Antibody variants against the RecG C-terminal domain-containing protein

A phenylalanine at the end of a helix was the landmark of this site, offering an aromatic ring amid serines and charged side chains. It belonged to our target, the ATP-dependent DNA helicase RecG C-terminal domain-containing protein from Eubacteriales, and the binder was an antibody Fv. All the structures and binding outcomes here came from a model, and none was measured.

Target sequence: MAKVYTEEVDIERVKVDIKSGEVDIESTKVDIRNKLLSFSDTISEKTINHTVEIFSKCGKENCFGRTIVEEITGLKPSRASKLIKLLVDSEVIVPVTGHGKGKYRFQ

Starting antibody: VH: QITLKESGPTLVKPTQTLTLTCTVSGFSLTRDHVNWIRQPPGKALEWLGVIRRNGVTRYNAAFMSRLTITKDNSKNQVVLTMNNMDPVDTATYYCARGFPTDGVSIIDYWGQGTLVTVSS VL: DIQMTQSPSSLSASVGDRVTITCKASQDVDISVAWYQQKPGKAPKLLIYDASTRFTGVPDRFSGSGYGTDFTFTISSLQPEDIATYFCQQDYVLPYTFGQGTKLEIK

Predicted complex (target, then binder):
Amino acid sequence: MAKVYTEEVDIERVKVDIKSGEVDIESTKVDIRNKLLSFSDTISEKTINHTVEIFSKCGKENCFGRTIVEEITGLKPSRASKLIKLLVDSEVIVPVTGHGKGKYRFQ
Amino acid sequence: QITLKESGPTLVKPTQTLTLTCTVSGFSLTRDHVNWIRQPPGKALEWLGVIRRNGVTRYNAAFMSRLTITKDNSKNQVVLTMNNMDPVDTATYYCARGFPTDGVSIIDYWGQGTLVTVSS
Amino acid sequence: DIQMTQSPSSLSASVGDRVTITCKASQDVDISVAWYQQKPGKAPKLLIYDASTRFTGVPDRFSGSGYGTDFTFTISSLQPEDIATYFCQQDYVLPYTFGQGTKLEIK
Repeated sequence: MAKVYTEEVDIERVKVDIKSGEVDIESTKVDIRNKLLSFSDTISEKTINHTVEIFSKCGKENCFGRTIVEEITGLKPSRASKLIKLLVDSEVIVPVTGHGKGKYRFQ
Repeated sequence: QITLKESGPTLVKPTQTLTLTCTVSGFSLTRDHVNWIRQPPGKALEWLGVIRRNGVTRYNAAFMSRLTITKDNSKNQVVLTMNNMDPVDTATYYCARGFPTDGVSIIDYWGQGTLVTVSS
Repeated sequence: DIQMTQSPSSLSASVGDRVTITCKASQDVDISVAWYQQKPGKAPKLLIYDASTRFTGVPDRFSGSGYGTDFTFTISSLQPEDIATYFCQQDYVLPYTFGQGTKLEIK
């Protein structure tokens, strides 16, 4: 069990088991928002929410492709491709190398 | 109107350090990225690196050990420093805006370029 | 690194001709391809980004298409001022990489 410290929050010694998956999702949404807005100041809230939706289903360990992005977000193919490009450019996700297919994971 | 202009020495001796300054106008270094790209005579363009609006730098691994990009947002200046120059580094050097829009980050406007010759 | 291979390396065509240049990526780059025009002694100018989106002020005769690894750039009716070298570029992952160029001449 490791206590997580961040520059933004001075968290007292709090047991990790109180930090449920719900807390991890909120902390991740903040991290995603910060990365996206540091990359571009024109990012919409809808874009941030779509990204969080993908993370909620895939986490950091599962790879996903454009079809999964379309299914999770309801975006049409061209919009899904543009979302993926933004996430790669902003380094929220990385391409999975060595497989030749458009697969990604969160970092 | 958006402009970028490269300035610095045009002749550098082998082993010396190259310092180039990109002066920008018509956009803010706090909103947009700046890339450095070079083109050896008769060869393809080579991306060297980028400094992002938030100050984060990313470098091409091929040049990473001798390349530094810095900026001063208030002076509208981006500086490329490249150590240990060699004749193979002879090229035209460009700075170019990286324009981040919703879902897109593109290299859209380029400076005129400056030819740097590396020779004894 | 992702290699971008252009074809042909040089091309001669008449005014009014339809000109087609192709670019093949060594790995899937989704739609993340740009096309540039470079005249002798001048910096490149952006024509097309995201495979098919025309940059501001670019004439309608320039177009692009493609997805994944195979990309096409077209000039629908060649004009005398289109003499230049044309480059593709992937902006999918760092380092960004460029094709070797296609030199276009008017015969």

Numbering ran sequentially along each chain, without an antibody numbering scheme. At the start, the heavy-chain loops gathered around that phenylalanine, target F39, with arginines reaching target D41 and E91. The light chain met target R66, S81, K85 and Y104. Each step was compared with the working design, meaning the best variant up to that point.

1. With light-chain D30V+L94R, predicted affinity was lower. The CDR-L1 aspartate had hydrogen-bonded to target S81, while the CDR-L3 leucine had no consistent partner. The variant could not be placed reliably on the target, so there were no new contacts to interpret, and neither replacement could be singled out. The starting antibody remained the working design.

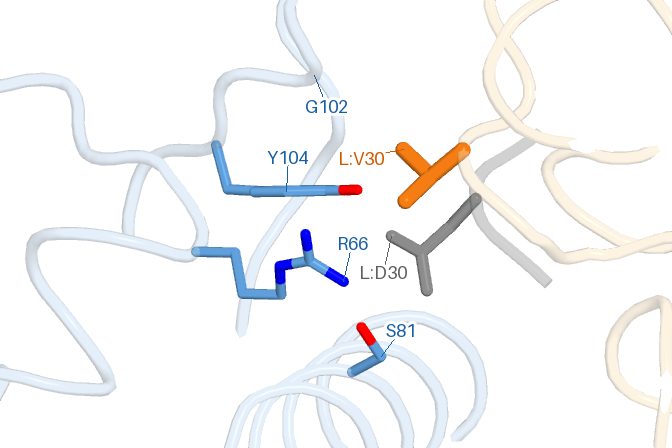
Light-chain D30V, with the old side chain in gray, the new one in orange, and target R66, S81, G102 and Y104 in blue. Only one of the repeated predictions is pictured each time, with dashes for its possible hydrogen bonds; only those that persist from model to model count as bonds in the text.

2. Light-chain Y92L was far superior by the score and was carried forward. This CDR-L3 tyrosine had rested against target P95 and Y104, hydrogen-bonding to the latter. Leucine lay against target V88 instead, and heavy-chain S105 gained a backbone hydrogen bond to target K85. The smaller hydrophobic side chain may have let both CDR3 loops settle better against that helix.

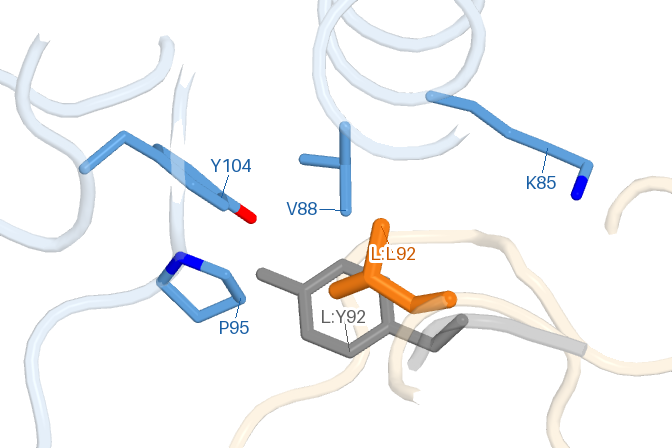
Light-chain Y92L among target K85, V88, P95 and Y104.

3. Heavy-chain R53L was predicted to be very harmful and was dropped. From CDR-H2, the arginine had hydrogen-bonded to the backbone of target L37 and S38 while lying along S40 and D41. Leucine touched only target F39. A helix end exposes carbonyl oxygens, and a side chain with no hydrogen-bond donor probably served them poorly.

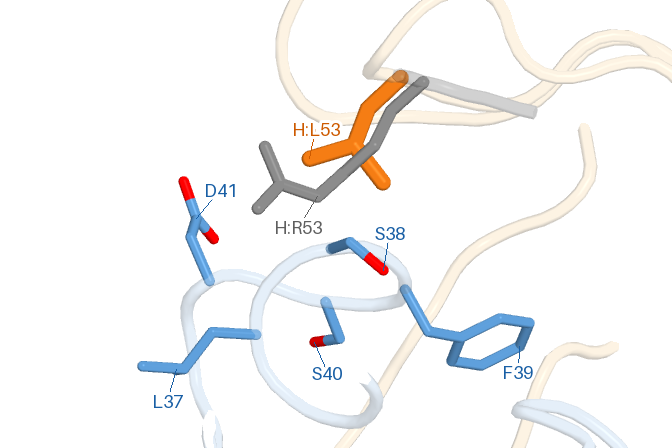
Heavy-chain R53L beside the target stretch from L37 to D41.

4. Heavy-chain N54I + light-chain D30L gave much lower predicted affinity, and the working design stood. Isoleucine kept the asparagine's contact with target S38, while leucine traded the hydrogen bond to target S81 for packing against S81 and I84. Elsewhere, heavy-chain R53 and D102 lost hydrogen bonds to target S38 and T47, respectively, and light-chain L92 left target V88. The disturbance seemed widespread, but it could not be assigned to either replacement.

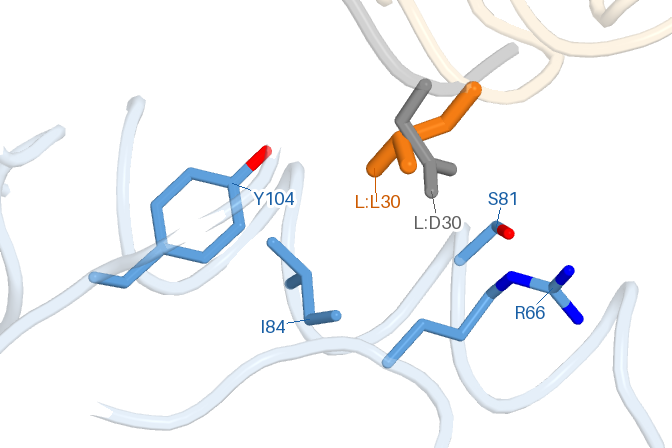
Light-chain D30L with target R66, S81, I84 and Y104.

5. Light-chain D30E was computed to be unfavorable and was set aside. The longer acid kept the hydrogen bond to target S81, added one to Y104 and formed a salt bridge with R66. Other hydrogen bonds appeared too, but heavy-chain R31 lost its salt bridge to target D41, and heavy-chain H33 and D102 lost hydrogen bonds to target F39 and T42. A local gain may thus have cost the heavy chain some of its fit.

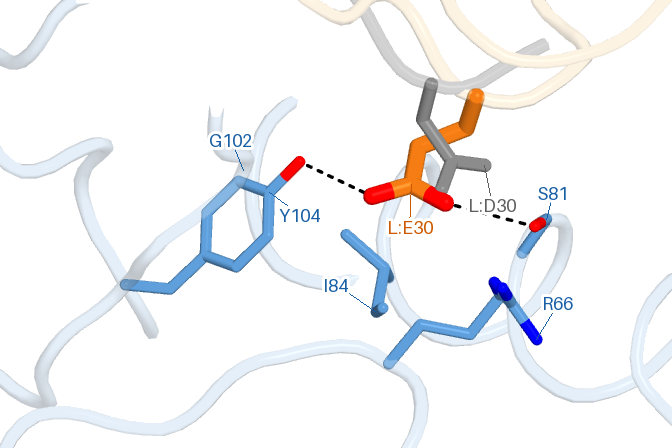
Light-chain D30E with target R66, S81, I84, G102 and Y104.

6. Heavy-chain N54L+T101S raised predicted affinity, and both replacements entered the working design. Leucine sat against target S38 as asparagine had, and serine in CDR-H3, like threonine, only grazed target S40 and T42. Heavy-chain D102 gained packing against target T47. These small differences did not clearly explain the improvement or show which replacement supplied it.

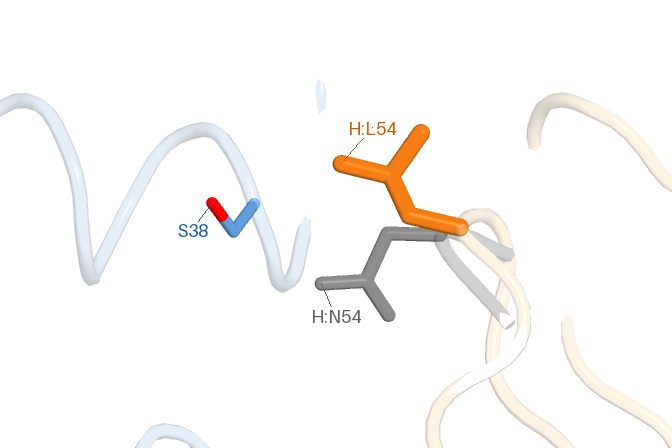
Heavy-chain N54L next to target S38.

7. Heavy-chain R53H was predicted to be harmless, though it brought no gain and was not kept. Histidine preserved the arginine's hydrogen bond to the backbone of target L37 and lay against S38, F39 and S40, while heavy-chain R31, L54 and P100 lost some packing. Set beside the leucine of step 3, this suggested that hydrogen bonding to the helix end mattered more than arginine's length.

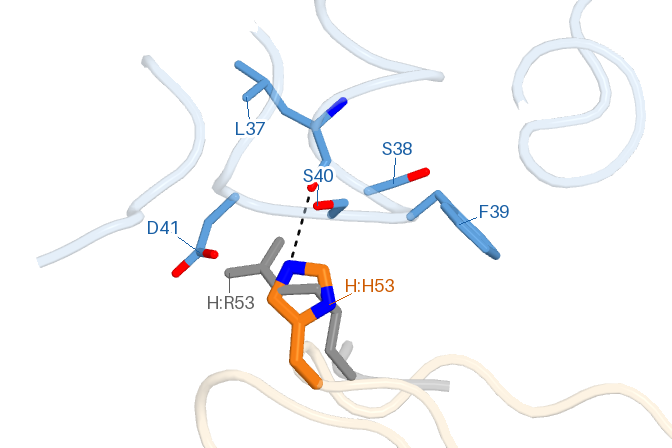
Heavy-chain R53H with target L37, S38, F39, S40 and D41.

8. Heavy-chain R31K + light-chain D30L was far inferior by the score and was discarded. The CDR-H1 arginine had formed a salt bridge with target D41, and the aspartate a hydrogen bond with target S81. Lysine kept the positive charge, whereas leucine gave up the polar group. With no trustworthy arrangement of the complex, however, the cause stayed unresolved.

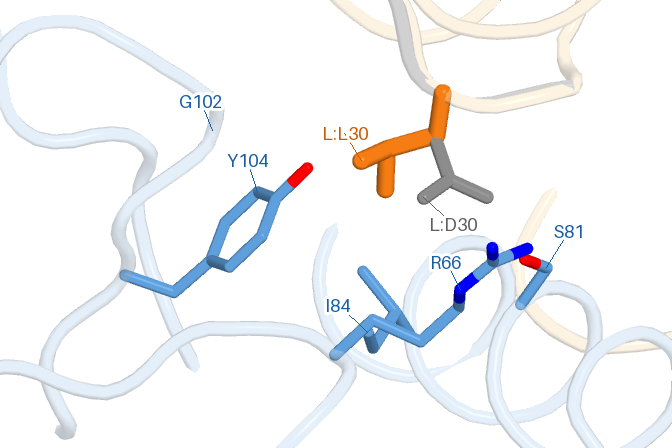
Light-chain D30L, laid onto the earlier design's pose, with target R66, S81, I84, G102 and Y104.

9. Light-chain I31L left predicted affinity about the same. Both isomers rested against target S81, so this CDR-L1 position appeared indifferent to where the side chain branched. The working design kept its isoleucine.

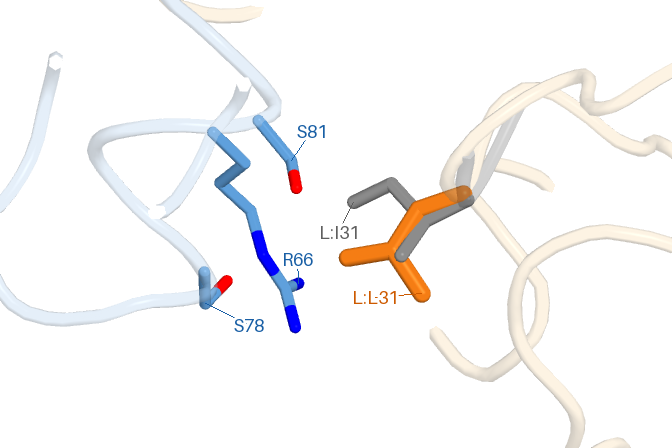
Light-chain I31L near target R66, S78 and S81.

10. Heavy-chain V104G+I106R + light-chain D30L was computed to be favorable, and all three replacements were carried forward. In CDR-H3, valine had made no persistent contact, and glycine brushed target F39, K85, L86 and D89. Neither residue at heavy-chain 106 held a target contact. The light-chain leucine gave up the hydrogen bond to target S81 and nestled against R66, S81 and I84. Heavy-chain S105 gained contact with target F39 and now bonded to D89 through its own backbone, light-chain I31 reached target K82, and heavy-chain D102 lost some contact with target T42 and T47. Since light-chain D30L had appeared in two much poorer variants, its setting seemed to matter. Perhaps glycine let CDR-H3 sit closer, but no variant isolated that effect.

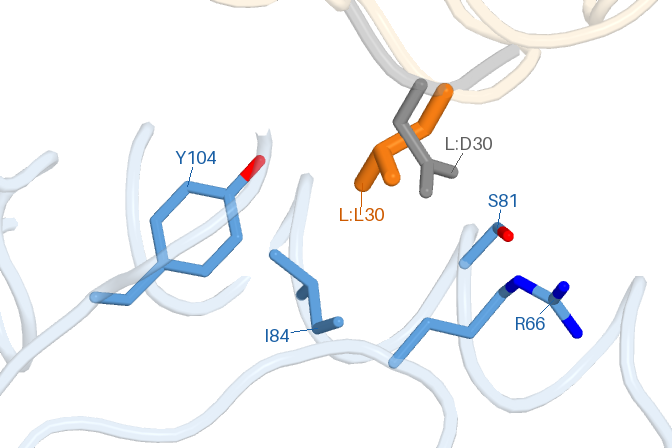
Light-chain D30L alongside target R66, S81, I84 and Y104.

11. For heavy-chain H33V+G103Y + light-chain L92K, predicted affinity was far lower, and none was kept. The CDR-H1 histidine had both touched target F39 and hydrogen-bonded to its backbone. Valine did neither, and heavy-chain R52 also came away from F39. Tyrosine leaned on target R79 and K82, where glycine had only skimmed the surface, and lysine exchanged leucine's packing against target K85 for a hydrogen bond to Y104. A looser hold on target F39 was a plausible cause, though the other replacements could also have contributed.

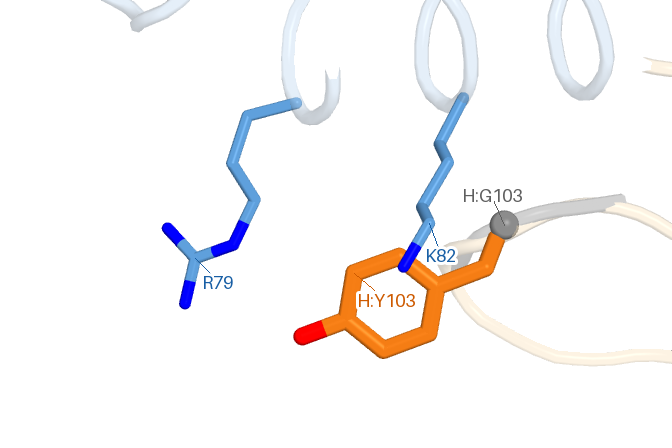
Heavy-chain G103Y with target R79 and K82.

12. Heavy-chain R31K+P100V was about level by the score, so the working design stayed as it was. Lysine maintained the salt bridge to target D41. Valine covered target F39 and S40 as proline had, though without the backbone hydrogen bond to S40. Preserving the charge at one position and the nonpolar contact at the other seemed sufficient.

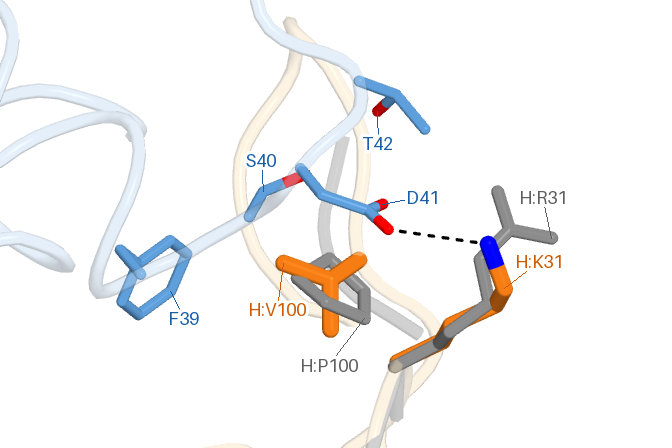
Heavy-chain R31K+P100V with target F39, S40, D41 and T42.

13. Heavy-chain H33F was computed to be neutral and was not adopted. Phenylalanine still met target F39, although the histidine's hydrogen bond disappeared, as did the contact between heavy-chain R52 and F39. Those same losses had occurred in step 11, so they were unlikely to explain that result alone. A ring reaching target F39 may have been the more useful feature.

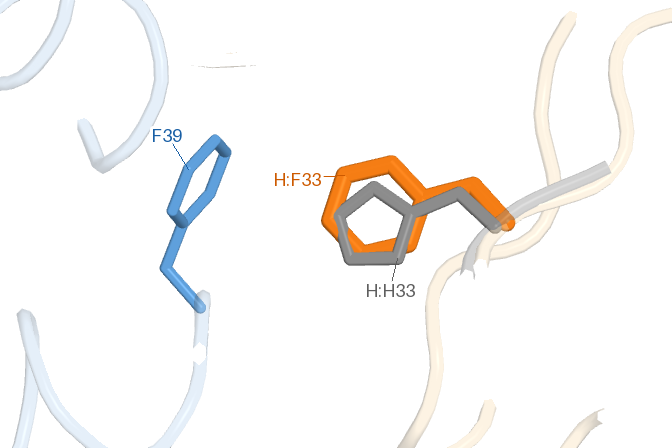
Heavy-chain H33F beside target F39.

14. With heavy-chain P100V+D102E, predicted affinity hardly moved, and the pair was left behind. Valine again took over proline's packing against target F39 and S40. Glutamate, like aspartate, touched target I43 and hydrogen-bonded to S44 and T47, including the S44 backbone. The loop apparently had room to present a carboxylate on either length of side chain.

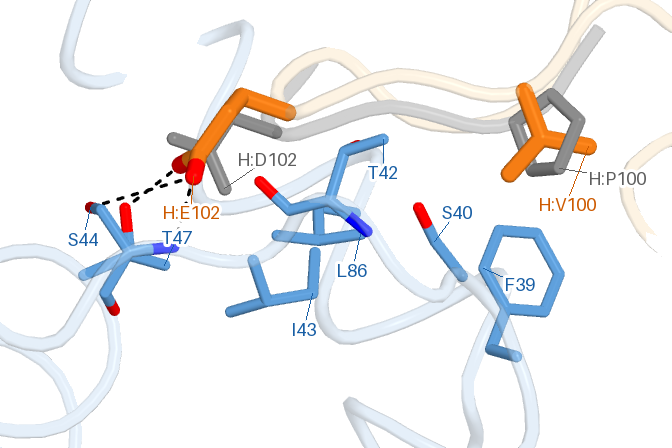
Heavy-chain P100V+D102E with target F39, S40, I43, S44 and T47.

15. Heavy-chain G103A was predicted to be harmless but no improvement, so glycine stayed. It had lain just within reach of target K82, K85 and L86, and alanine made contact with K82. There seemed to be space for a methyl group, with little reward for filling it.

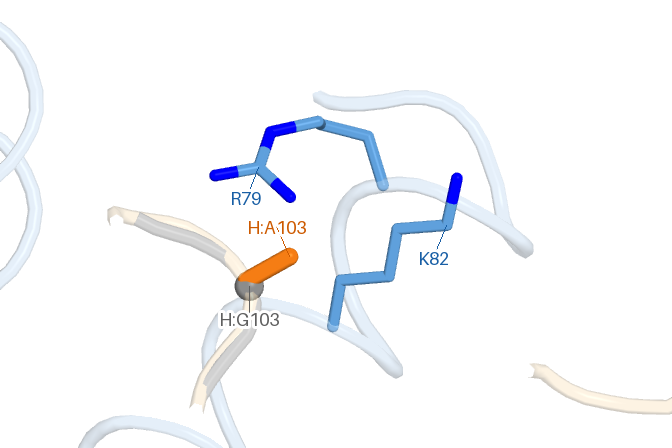
Heavy-chain G103A near target R79 and K82.

16. Heavy-chain R52S+D102L + light-chain L30Y was computed to be strongly unfavorable and was rejected. The arginine had touched target F39, bonded to the D89 backbone and paired with E91. The aspartate had bonded to target S44 and T47, and the light-chain leucine had lain against target R66, S81 and I84. The variant yielded no dependable complex. Lost polar contacts and added bulk were both possible causes, and this step could not separate them.

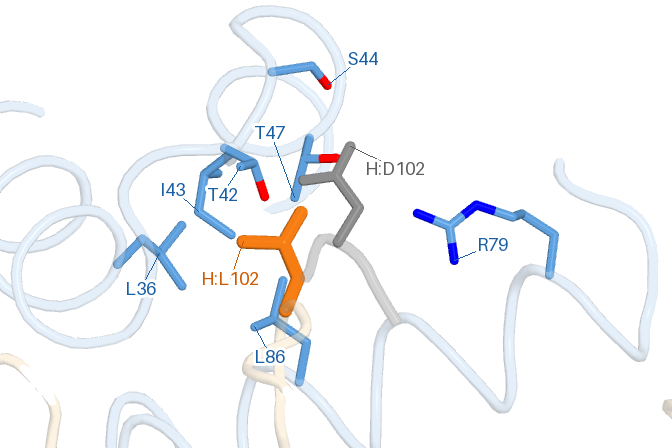
Heavy-chain D102L, laid onto the earlier design's pose, with target residues including T42, I43, S44 and T47.

17. Light-chain D91I made no appreciable difference to predicted affinity, and aspartate was retained. This CDR-L3 residue lost its salt bridge to target K85, but isoleucine kept the backbone hydrogen bond and lay against the lysine. Light-chain Y96 also gained a hydrogen bond to target D89. The new contacts may have offset the lost charge pair.

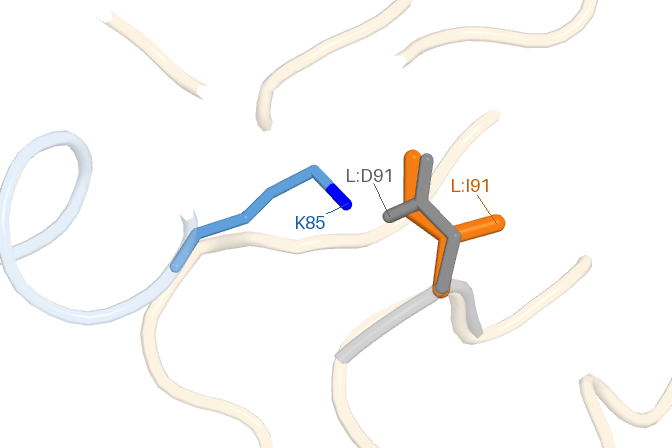
Light-chain D91I beside target K85.

The best design overall was the one from step 10, which was far superior to the start by the score and had a confidently predicted interface. It carried heavy-chain N54L+T101S+V104G+I106R and light-chain D30L+Y92L.

Final antibody: VH: QITLKESGPTLVKPTQTLTLTCTVSGFSLTRDHVNWIRQPPGKALEWLGVIRRLGVTRYNAAFMSRLTITKDNSKNQVVLTMNNMDPVDTATYYCARGFPSDGGSRIDYWGQGTLVTVSS VL: DIQMTQSPSSLSASVGDRVTITCKASQDVLISVAWYQQKPGKAPKLLIYDASTRFTGVPDRFSGSGYGTDFTFTISSLQPEDIATYFCQQDLVLPYTFGQGTKLEIK

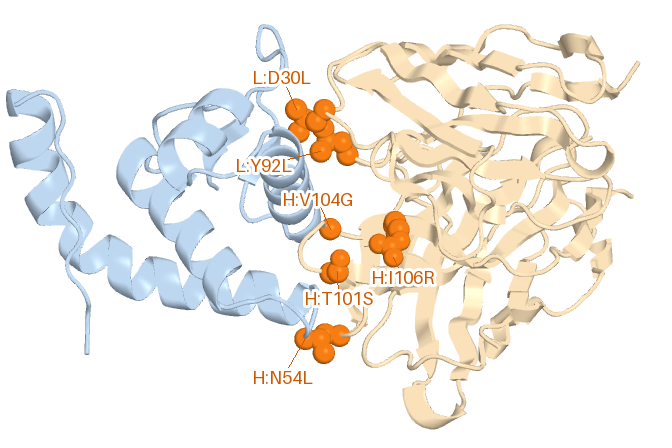
The whole final complex, with the target in pale blue, the antibody in pale orange and the side chains that differ from the start as orange spheres.

So what did this target want from a binder? The predictions favored enclosing target F39, with a ring at heavy-chain 33 and a compact nonpolar residue, proline or valine, at heavy-chain 100. At the adjoining helix end they favored a hydrogen-bond donor, arginine or histidine, at heavy-chain 53. Around that core, the best design placed a positive charge at heavy-chain 31 for target D41, arginines at heavy-chain 52 and 58 for target E91, and an acid at heavy-chain 102 for target S44 and T47, although none of these was tested alone.

Along the helix bearing target K85, the clearest predicted preference was for leucine over tyrosine at light-chain 92. Light-chain 91 accepted aspartate or isoleucine, and light-chain 31 isoleucine or leucine. Small residues suited heavy-chain 103, while heavy-chain L54, S101, G104 and R106 were favored only as parts of combinations.

The predictions argued against leucine at heavy-chain 53 and glutamate at light-chain 30, and more tentatively against a bulky heavy-chain 103 or stripping the polar groups from heavy-chain 52 and 102. Light-chain 30 called for particular care, since leucine there was favored only in the company of the altered CDR-H3.